The target is a Por secretion system C-terminal sorting domain-containing protein from Chitinophaga sp. CF118.

Target sequence, whose residues carry no prefix: MYRFDGSTGLSGAAKVVVSPNPASSTLVVSTAPTSGAAKKQAASDGWDIREVRLSDKMGNLLRKQLFPAGTSRATINVEGLKPDVYILQTGNGKTFDTQQVIIAR

Starting antibody Fv, numbered sequentially along its heavy (H:) and light (L:) chains: VH: EVKLEESGGGLVQPGRSMKLSCVASGFKASEYTVNWVRQSPEKGLEWIAQIITEENDYETYYSDSVKGRFTISRDDSKSSVYLQMKNLRSEDMGIYYCTWSGHSSSNWGQGTSVTVSS VL: DVVMTQTPLSLPVSLGDQASISCRSSQSSLDLSVGTVLHWYLQKPGQSPKLLIHRISNRFSGVPDRFSGSGSGTDFTLKISRVEAEDLGVYFCSQVVQPIRTFGGGTKLELK

Predicted structure:
Amino acid sequence: MYRFDGSTGLSGAAKVVVSPNPASSTLVVSTAPTSGAAKKQAASDGWDIREVRLSDKMGNLLRKQLFPAGTSRATINVEGLKPDVYILQTGNGKTFDTQQVIIAR
Amino acid sequence: EVKLEESGGGLVQPGRSMKLSCVASGFKASEYTVNWVRQSPEKGLEWIAQIITEENDYETYYSDSVKGRFTISRDDSKSSVYLQMKNLRSEDMGIYYCTWSGHSSSNWGQGTSVTVSS
Amino acid sequence: DVVMTQTPLSLPVSLGDQASISCRSSQSSLDLSVGTVLHWYLQKPGQSPKLLIHRISNRFSGVPDRFSGSGSGTDFTLKISRVEAEDLGVYFCSQVVQPIRTFGGGTKLELK
């Protein structure tokens, strides 16, 4: 069971990079290898991608994918979703990194 | 016009089964996650079950109070969602709503009443 | 497990009064760049709940501007600047921690 943490996304350093944003058919989520200064902290955290969730702005879960331990790059299908703002949650099994993503076509 | 209509409620004896239906019209219901929520005087509003879209293999979730006894399912060709309730208990009594919520819409049906009485 | 506590349980008013309803969560919701997933509903007698405010402060389509929502962390407030007769009923807050929706116990807005 994952715990929600209200400290991510808005004020903290992102654990993952999401591209493209806006997206049309797929999103790629990767662990942030980051610029030089943040690189050491990311490595010490041992952060990997175990789960990705995509929700609409009302909080309804629309997509969920699990990934093997050690995953550093995950691809998410967003076909069939209406152009809008969505919430992407990327989890390492303990906490989630949360980001806003845009789907546009 | 967007409409949600629950049906299938009524009087049932403890330990028996009942199946609720929810039919949507006026929008493409297959694109939405669907929840069942029940309301009773004693417990208020209580989330019961959720079914996700086909893209996520119609994944389902249940509250602990109904897990193992209730089954949510959907038939997108009929714009319908179902709640199969087995081994009903008195605490399952209440008004059951299906809810479809999305970007610019939030729809609750009118509810269907379930009475569990011997 | 999230618990949503609403206060007051009953709020008697005169028409034209300002009303304020509080909702407290035992656990902070997911902090999104666009806000916490906390909603407000109104249930009028004999009706199903209707969405008023989504994500703390965003009025749903057709909701009058006399309704406003605010808050952060675990404390949230719904305000009605001038209560009208059609505003009477039971107000519920709801927090989404997927897949679970947790509802407050309700606040009955009623005439004195």

All structures here are computed models, and every binding outcome is a prediction from them, not a measurement.

What does H:G102T/L:S29N/L:L32A do? The original residues make only glancing contacts: H:G102 with the target's D56, M58 and N60, L:S29 with G6, and L:L32 with L10 and T98.

Predicted binding is about the same, so the starting antibody remains the template, the best design so far. The pose shifts, H:T102 grazes M58, and neither new light-chain residue holds a contact. These positions probably had little to lose.

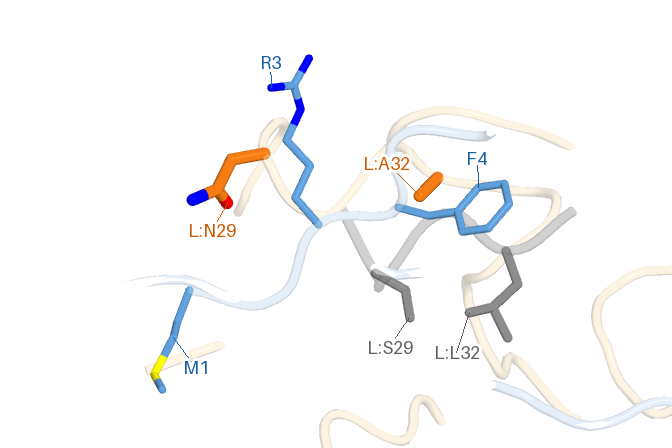
L:L32A/L:S29N near M1, R3 and F4, with the old binder overlaid on the new pose, old side chains gray, new ones orange and target residues blue. Here and below, any dashes link polar atoms that lie close in one sampled model; a bond that most other predictions lack is treated as absent in the text.

How does H:N56V/L:L32I/L:V97R fare? In CDR-H2, H:N56 lies against R63 and K64 and hydrogen-bonds to the K64 backbone. L:L32 brushes L10 and T98, and L:V97 rests on F4.

Predicted affinity increases greatly, and this design becomes the template. In a shifted pose, H:V56 lies along L61, L62, R63 and K64, and L:I32 takes over F4 while L:R97 has no stable partner. Several hydrogen bonds disappear, so nonpolar packing along this strand may be worth more, though no swap is tested alone.

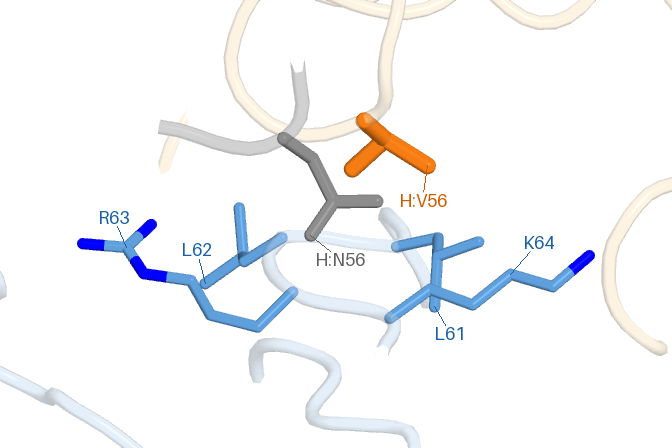
H:N56V beside L61, L62, R63 and K64.

What follows from H:S101G/L:H54R/L:R101N? Framework residue L:H54 sits against M58, H:S101 skims N60, and L:R101 skims G59 and N60.

The modelled interface deteriorates badly, and the template stays. No reliable pose emerges, so contacts cannot explain the result. One possibility is that arginine is unwelcome beside nonpolar M58 and positively charged K57.

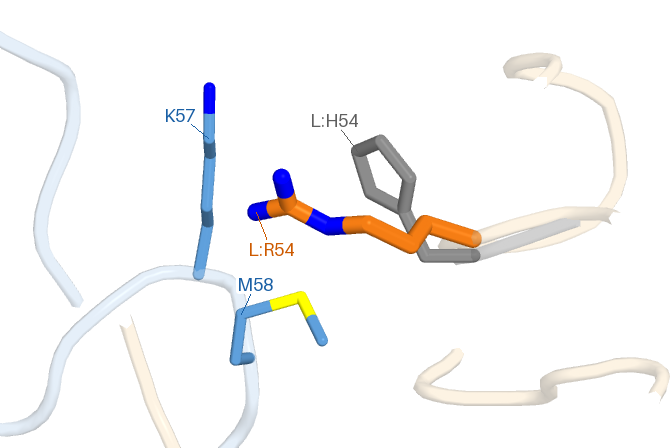
L:H54R near K57 and M58, with the variant overlaid on the earlier pose.

What about H:G102S/H:S105D in CDR-H3? Both original residues graze M58, and H:G102 also brushes D56 and N60.

Predicted affinity hardly moves, and neither swap is kept. H:S102 lightly touches D56 and N60, H:D105 does the same with M58, and H:H103 gains packing against Y86. Small polar side chains seem tolerated at these loose contacts.

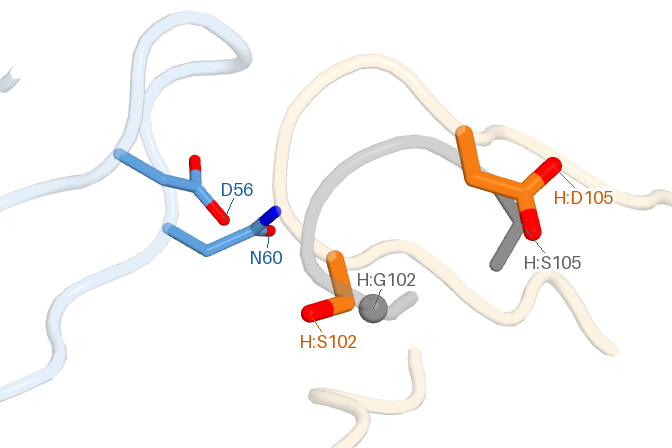
H:G102S/H:S105D with D56 and N60.

What happens with H:H103S/L:G35F? H:H103 lies against K82 and D84 and hydrogen-bonds to D84 and Y86, while L:G35 in CDR-L1 just reaches I87.

Predicted binding is stronger, and both swaps enter the template. H:S103 settles against D56, and L:F35 spreads over F4, S55, G59 and I87. The aromatic ring plausibly buries surface that glycine leaves open, outweighing the histidine's lost hydrogen bonds, although the serine may contribute too.

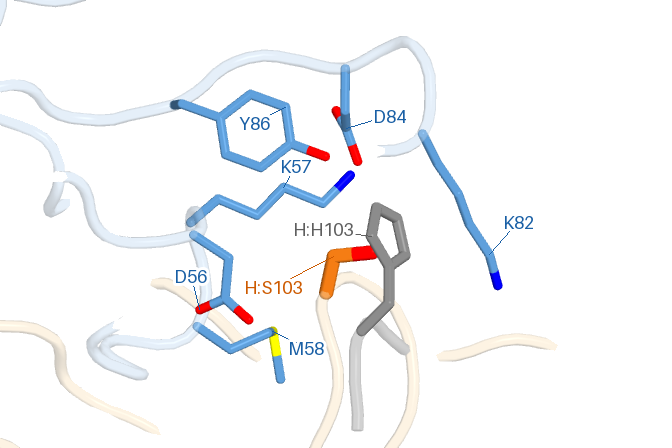
H:H103S among D56, K57, M58, K82, D84 and Y86.

How does the complex respond to H:V56N/L:S29T/L:L30H? H:V56 covers L62, R63 and K64, while in CDR-L1, L:S29 now hydrogen-bonds to D5 and L:L30 leans on R3.

These swaps are predicted to destabilize the complex severely and are dropped. The pose shifts and H:N56 regains its bond to the K64 backbone, but it leaves L62, and both light-chain positions disengage. Losses on either chain could be responsible.

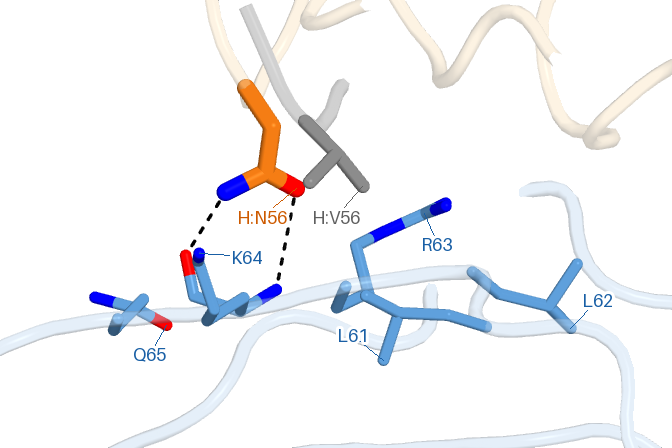
H:V56N alongside L61 through Q65.

Where does H:E59Y/H:G102Y/L:L30H lead? H:E59 in CDR-H2 forms a salt bridge with K64, the H:G102 backbone hydrogen-bonds to N60, and L:L30 contacts R3.

Predicted affinity decreases sharply, leaving the template in place. H:Y59 still touches K64 but cannot pair with its charge, and neither H:Y102 nor L:H30 finds a lasting partner. As the binder moves, L:F35 slips off F4 and G59. The missing salt bridge is a plausible cause, but so is L:L30H, which the previous design shares.

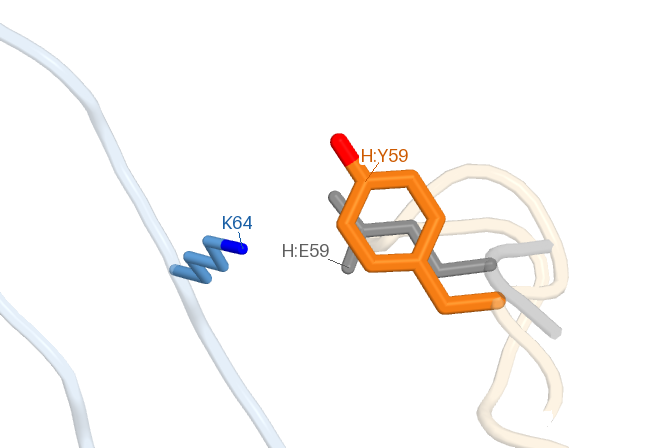
H:E59Y next to K64.

What is the effect of H:K28T/H:S101T/L:D31L? H:S101 brushes N60, whereas H:K28 and L:D31 have no consistent contact with the target.

The modelled interface is about as good as before, and the template is unchanged. H:T101 hydrogen-bonds to N60 through its backbone, and the other two positions stay unengaged. Small losses elsewhere, including the H:V56 contact with L62, may cancel any gain.

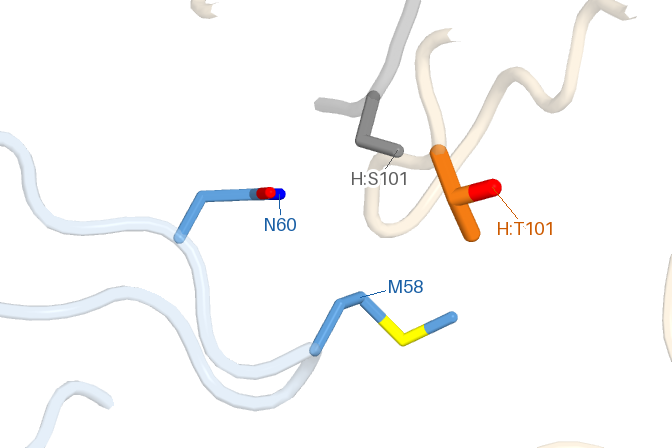
H:S101T near M58 and N60.

And H:T33N/H:S101T/L:V37L? H:T33 in CDR-H1 lightly touches N60 and L61, H:S101 grazes N60, and L:V37 in CDR-L1 rests on M58.

The modelled interface improves, making this the new template. H:N33 hydrogen-bonds to the L61 backbone, the H:T101 backbone bonds to N60, and L:L37 stays on M58. The shifted pose adds an H:E55 salt bridge with R63 and brings H:S103 onto M58 and L:V34 onto Q100. Since H:S101T brings no net gain in the previous design, the longer asparagine or leucine may be what matters.

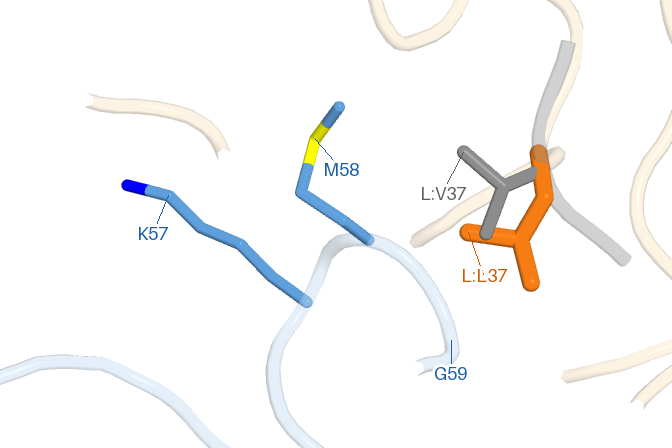
L:V37L by K57, M58 and G59, with the old binder overlaid on the new pose.

What comes of H:N33T/H:V56N/L:S33F? H:N33 bonds to the L61 backbone, H:V56 lies over L61, R63 and K64, and L:S33 has no regular partner.

Predicted binding is much weaker, so the design is set aside. In an altered pose, H:T33 keeps the backbone bond and L:F33 only skims T98. H:N56 bonds to the backbone of L62 and K64 but retains packing only with R63. This again suggests that hydrogen bonds here do not replace valine's nonpolar fit.

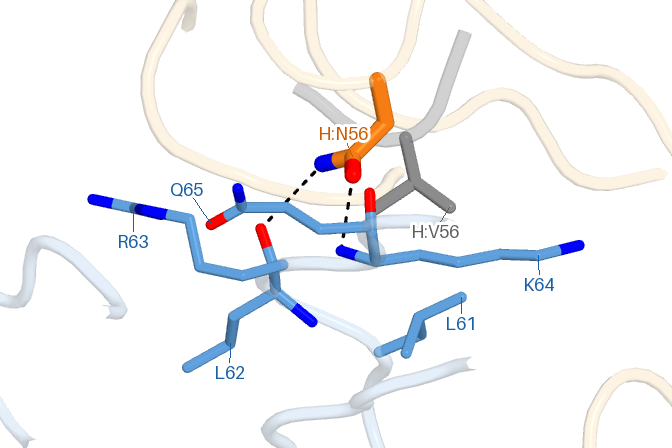
H:V56N and the target stretch from L61 to Q65.

How does L:D31L/L:P99Q compare? L:D31 now brushes F4 and D5, and L:P99 in CDR-L3 makes no sustained contact.

Predicted binding is essentially unchanged, and the template stands. The pose shifts, with L:L31 against T98 and L:Q99 grazing S55, G59 and L61. Meanwhile L:F35 leaves K57 and V85, so the design appears to trade one set of contacts for another.

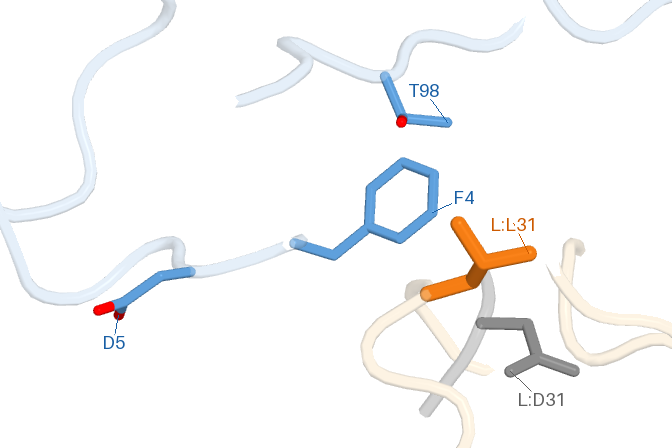
L:D31L with F4, D5 and T98.

What does H:V56T/H:G102R/L:F35N bring? H:V56 covers L61, R63 and K64, H:G102 skims M58 and N60, and L:F35 sits on K57, V85 and I87.

Predicted affinity decreases, and the swaps are discarded. H:T56 holds only R63, H:R102 brushes D56 and N60, and L:N35 loses hold of the target. Threonine is nearly valine's shape, so its reduced packing hints that polarity matters, though removing the aromatic ring could equally explain the decline.

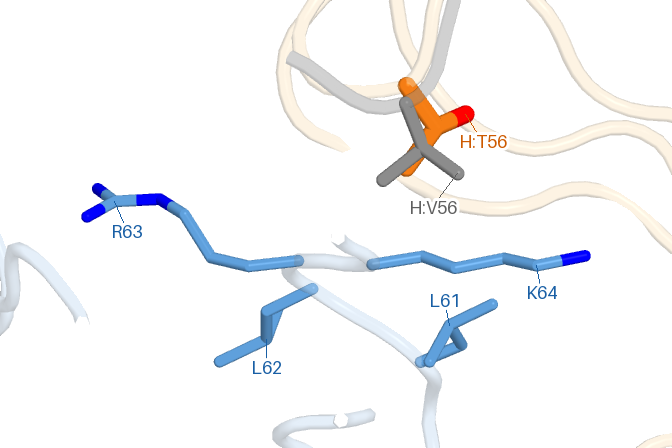
H:V56T beside L61, L62, R63 and K64.

What if the swaps are H:N33D/H:I52V? Both positions face L61, with H:N33 bonding to its backbone and H:I52 touching it lightly.

The pair is predicted to destabilize the complex greatly and is not adopted. H:D33 keeps the hydrogen bond and both new residues press against L61, so the local contacts do not explain the drop. Burying aspartate's charge may be costly, and contacts are lost elsewhere, between H:S103 and M58, L:V34 and Q100, and L:F35 and K57.

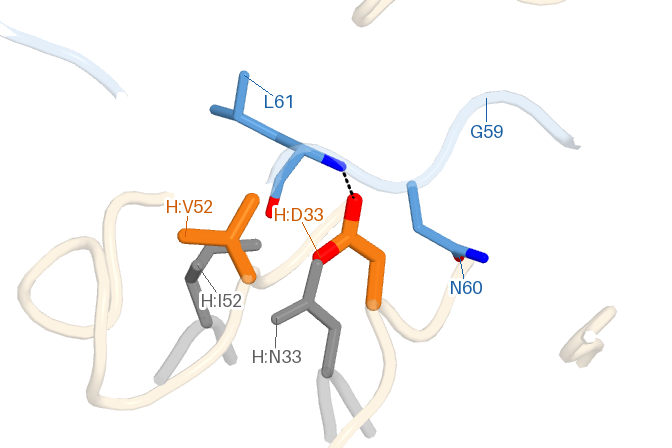
H:N33D/H:I52V around G59, N60 and L61.

How does L:D31Y/L:R97V turn out? L:D31 grazes F4 and D5, while L:R97 has no stable partner.

Predicted affinity stays level, and the template is retained. L:Y31 lies against F4, apparently to little benefit, and L:V97 remains unengaged. The arginine acquired earlier therefore seems dispensable.

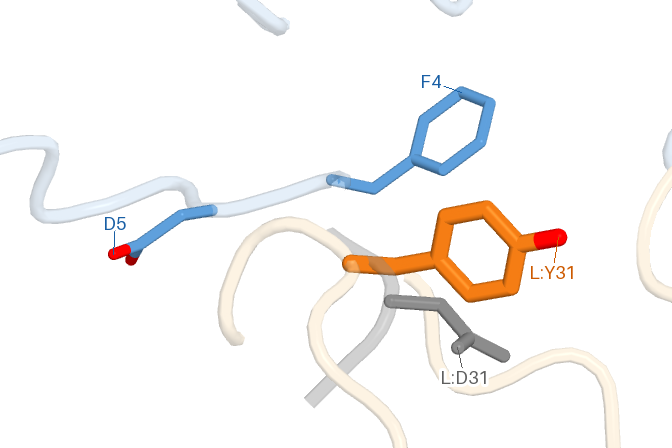
L:D31Y near F4 and D5.

What happens with L:I32A/L:R97Q? L:I32 rests on F4, and L:R97 again holds nothing on the target.

There is little change in predicted binding, so the template stays. Neither new residue keeps a contact, which suggests that touching F4 from here is optional. By elimination, H:N56V is the likeliest source of the large gain from H:N56V/L:L32I/L:V97R.

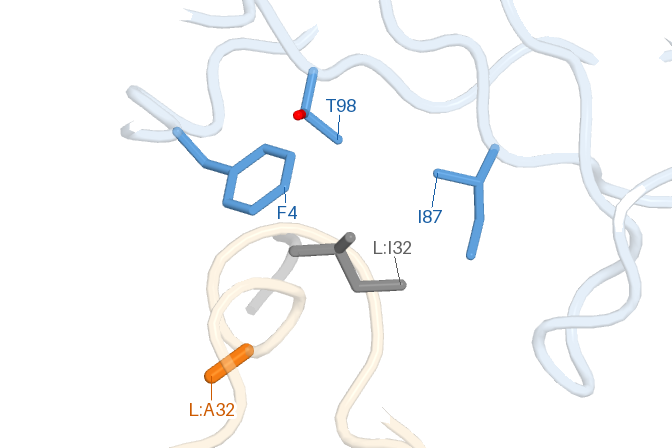
L:I32A with F4, I87 and T98.

The best design overall carries H:T33N/H:N56V/H:S101T/H:H103S/L:L32I/L:G35F/L:V37L/L:V97R. Its interface is modelled with confidence, and its predicted binding is far stronger than that of the starting antibody.

Its sequence is: VH: EVKLEESGGGLVQPGRSMKLSCVASGFKASEYNVNWVRQSPEKGLEWIAQIITEEVDYETYYSDSVKGRFTISRDDSKSSVYLQMKNLRSEDMGIYYCTWTGSSSSNWGQGTSVTVSS VL: DVVMTQTPLSLPVSLGDQASISCRSSQSSLDISVFTLLHWYLQKPGQSPKLLIHRISNRFSGVPDRFSGSGSGTDFTLKISRVEAEDLGVYFCSQVRQPIRTFGGGTKLELK

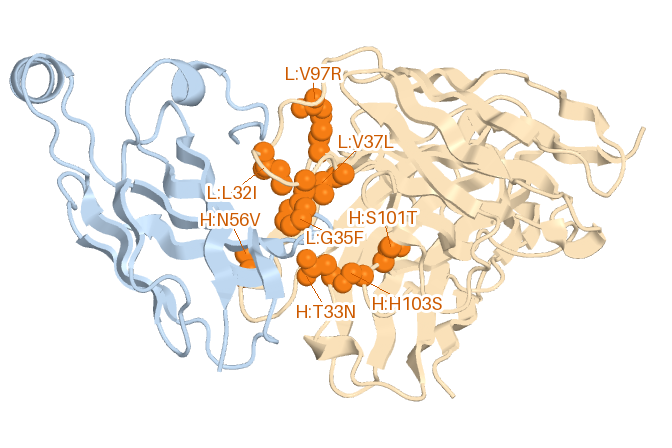
The whole final complex, with the target pale blue, the binder pale orange and side chains that differ from the start as orange spheres.

What, then, does this target want from a binder? The predictions favor a grip on the loop and strand running from K57 to K64. Along the strand, they favor a compact nonpolar residue, H:V56, flanked by acidic H:E55 and H:E59 to pair with R63 and K64. At the loop, neutral H:N33 bonds to the L61 backbone, L:Q98 lies against L61, and L:R101 and the H:T101 backbone bond to N60. M58 is surrounded by L:L37, L:H39, L:H54, L:R55 and the small H:S103, while aromatic L:F35 covers K57, V85 and I87.

The predictions disfavor designs with polar replacements for H:V56 or L:F35, a negative charge in place of H:N33, or loss of the H:E59 charge, as well as those containing L:L30H or H:S101G/L:H54R/L:R101N. Each of these warnings is inferred from swaps made in combination. Light-chain positions 31, 32 and 97 accept varied side chains with little predicted effect.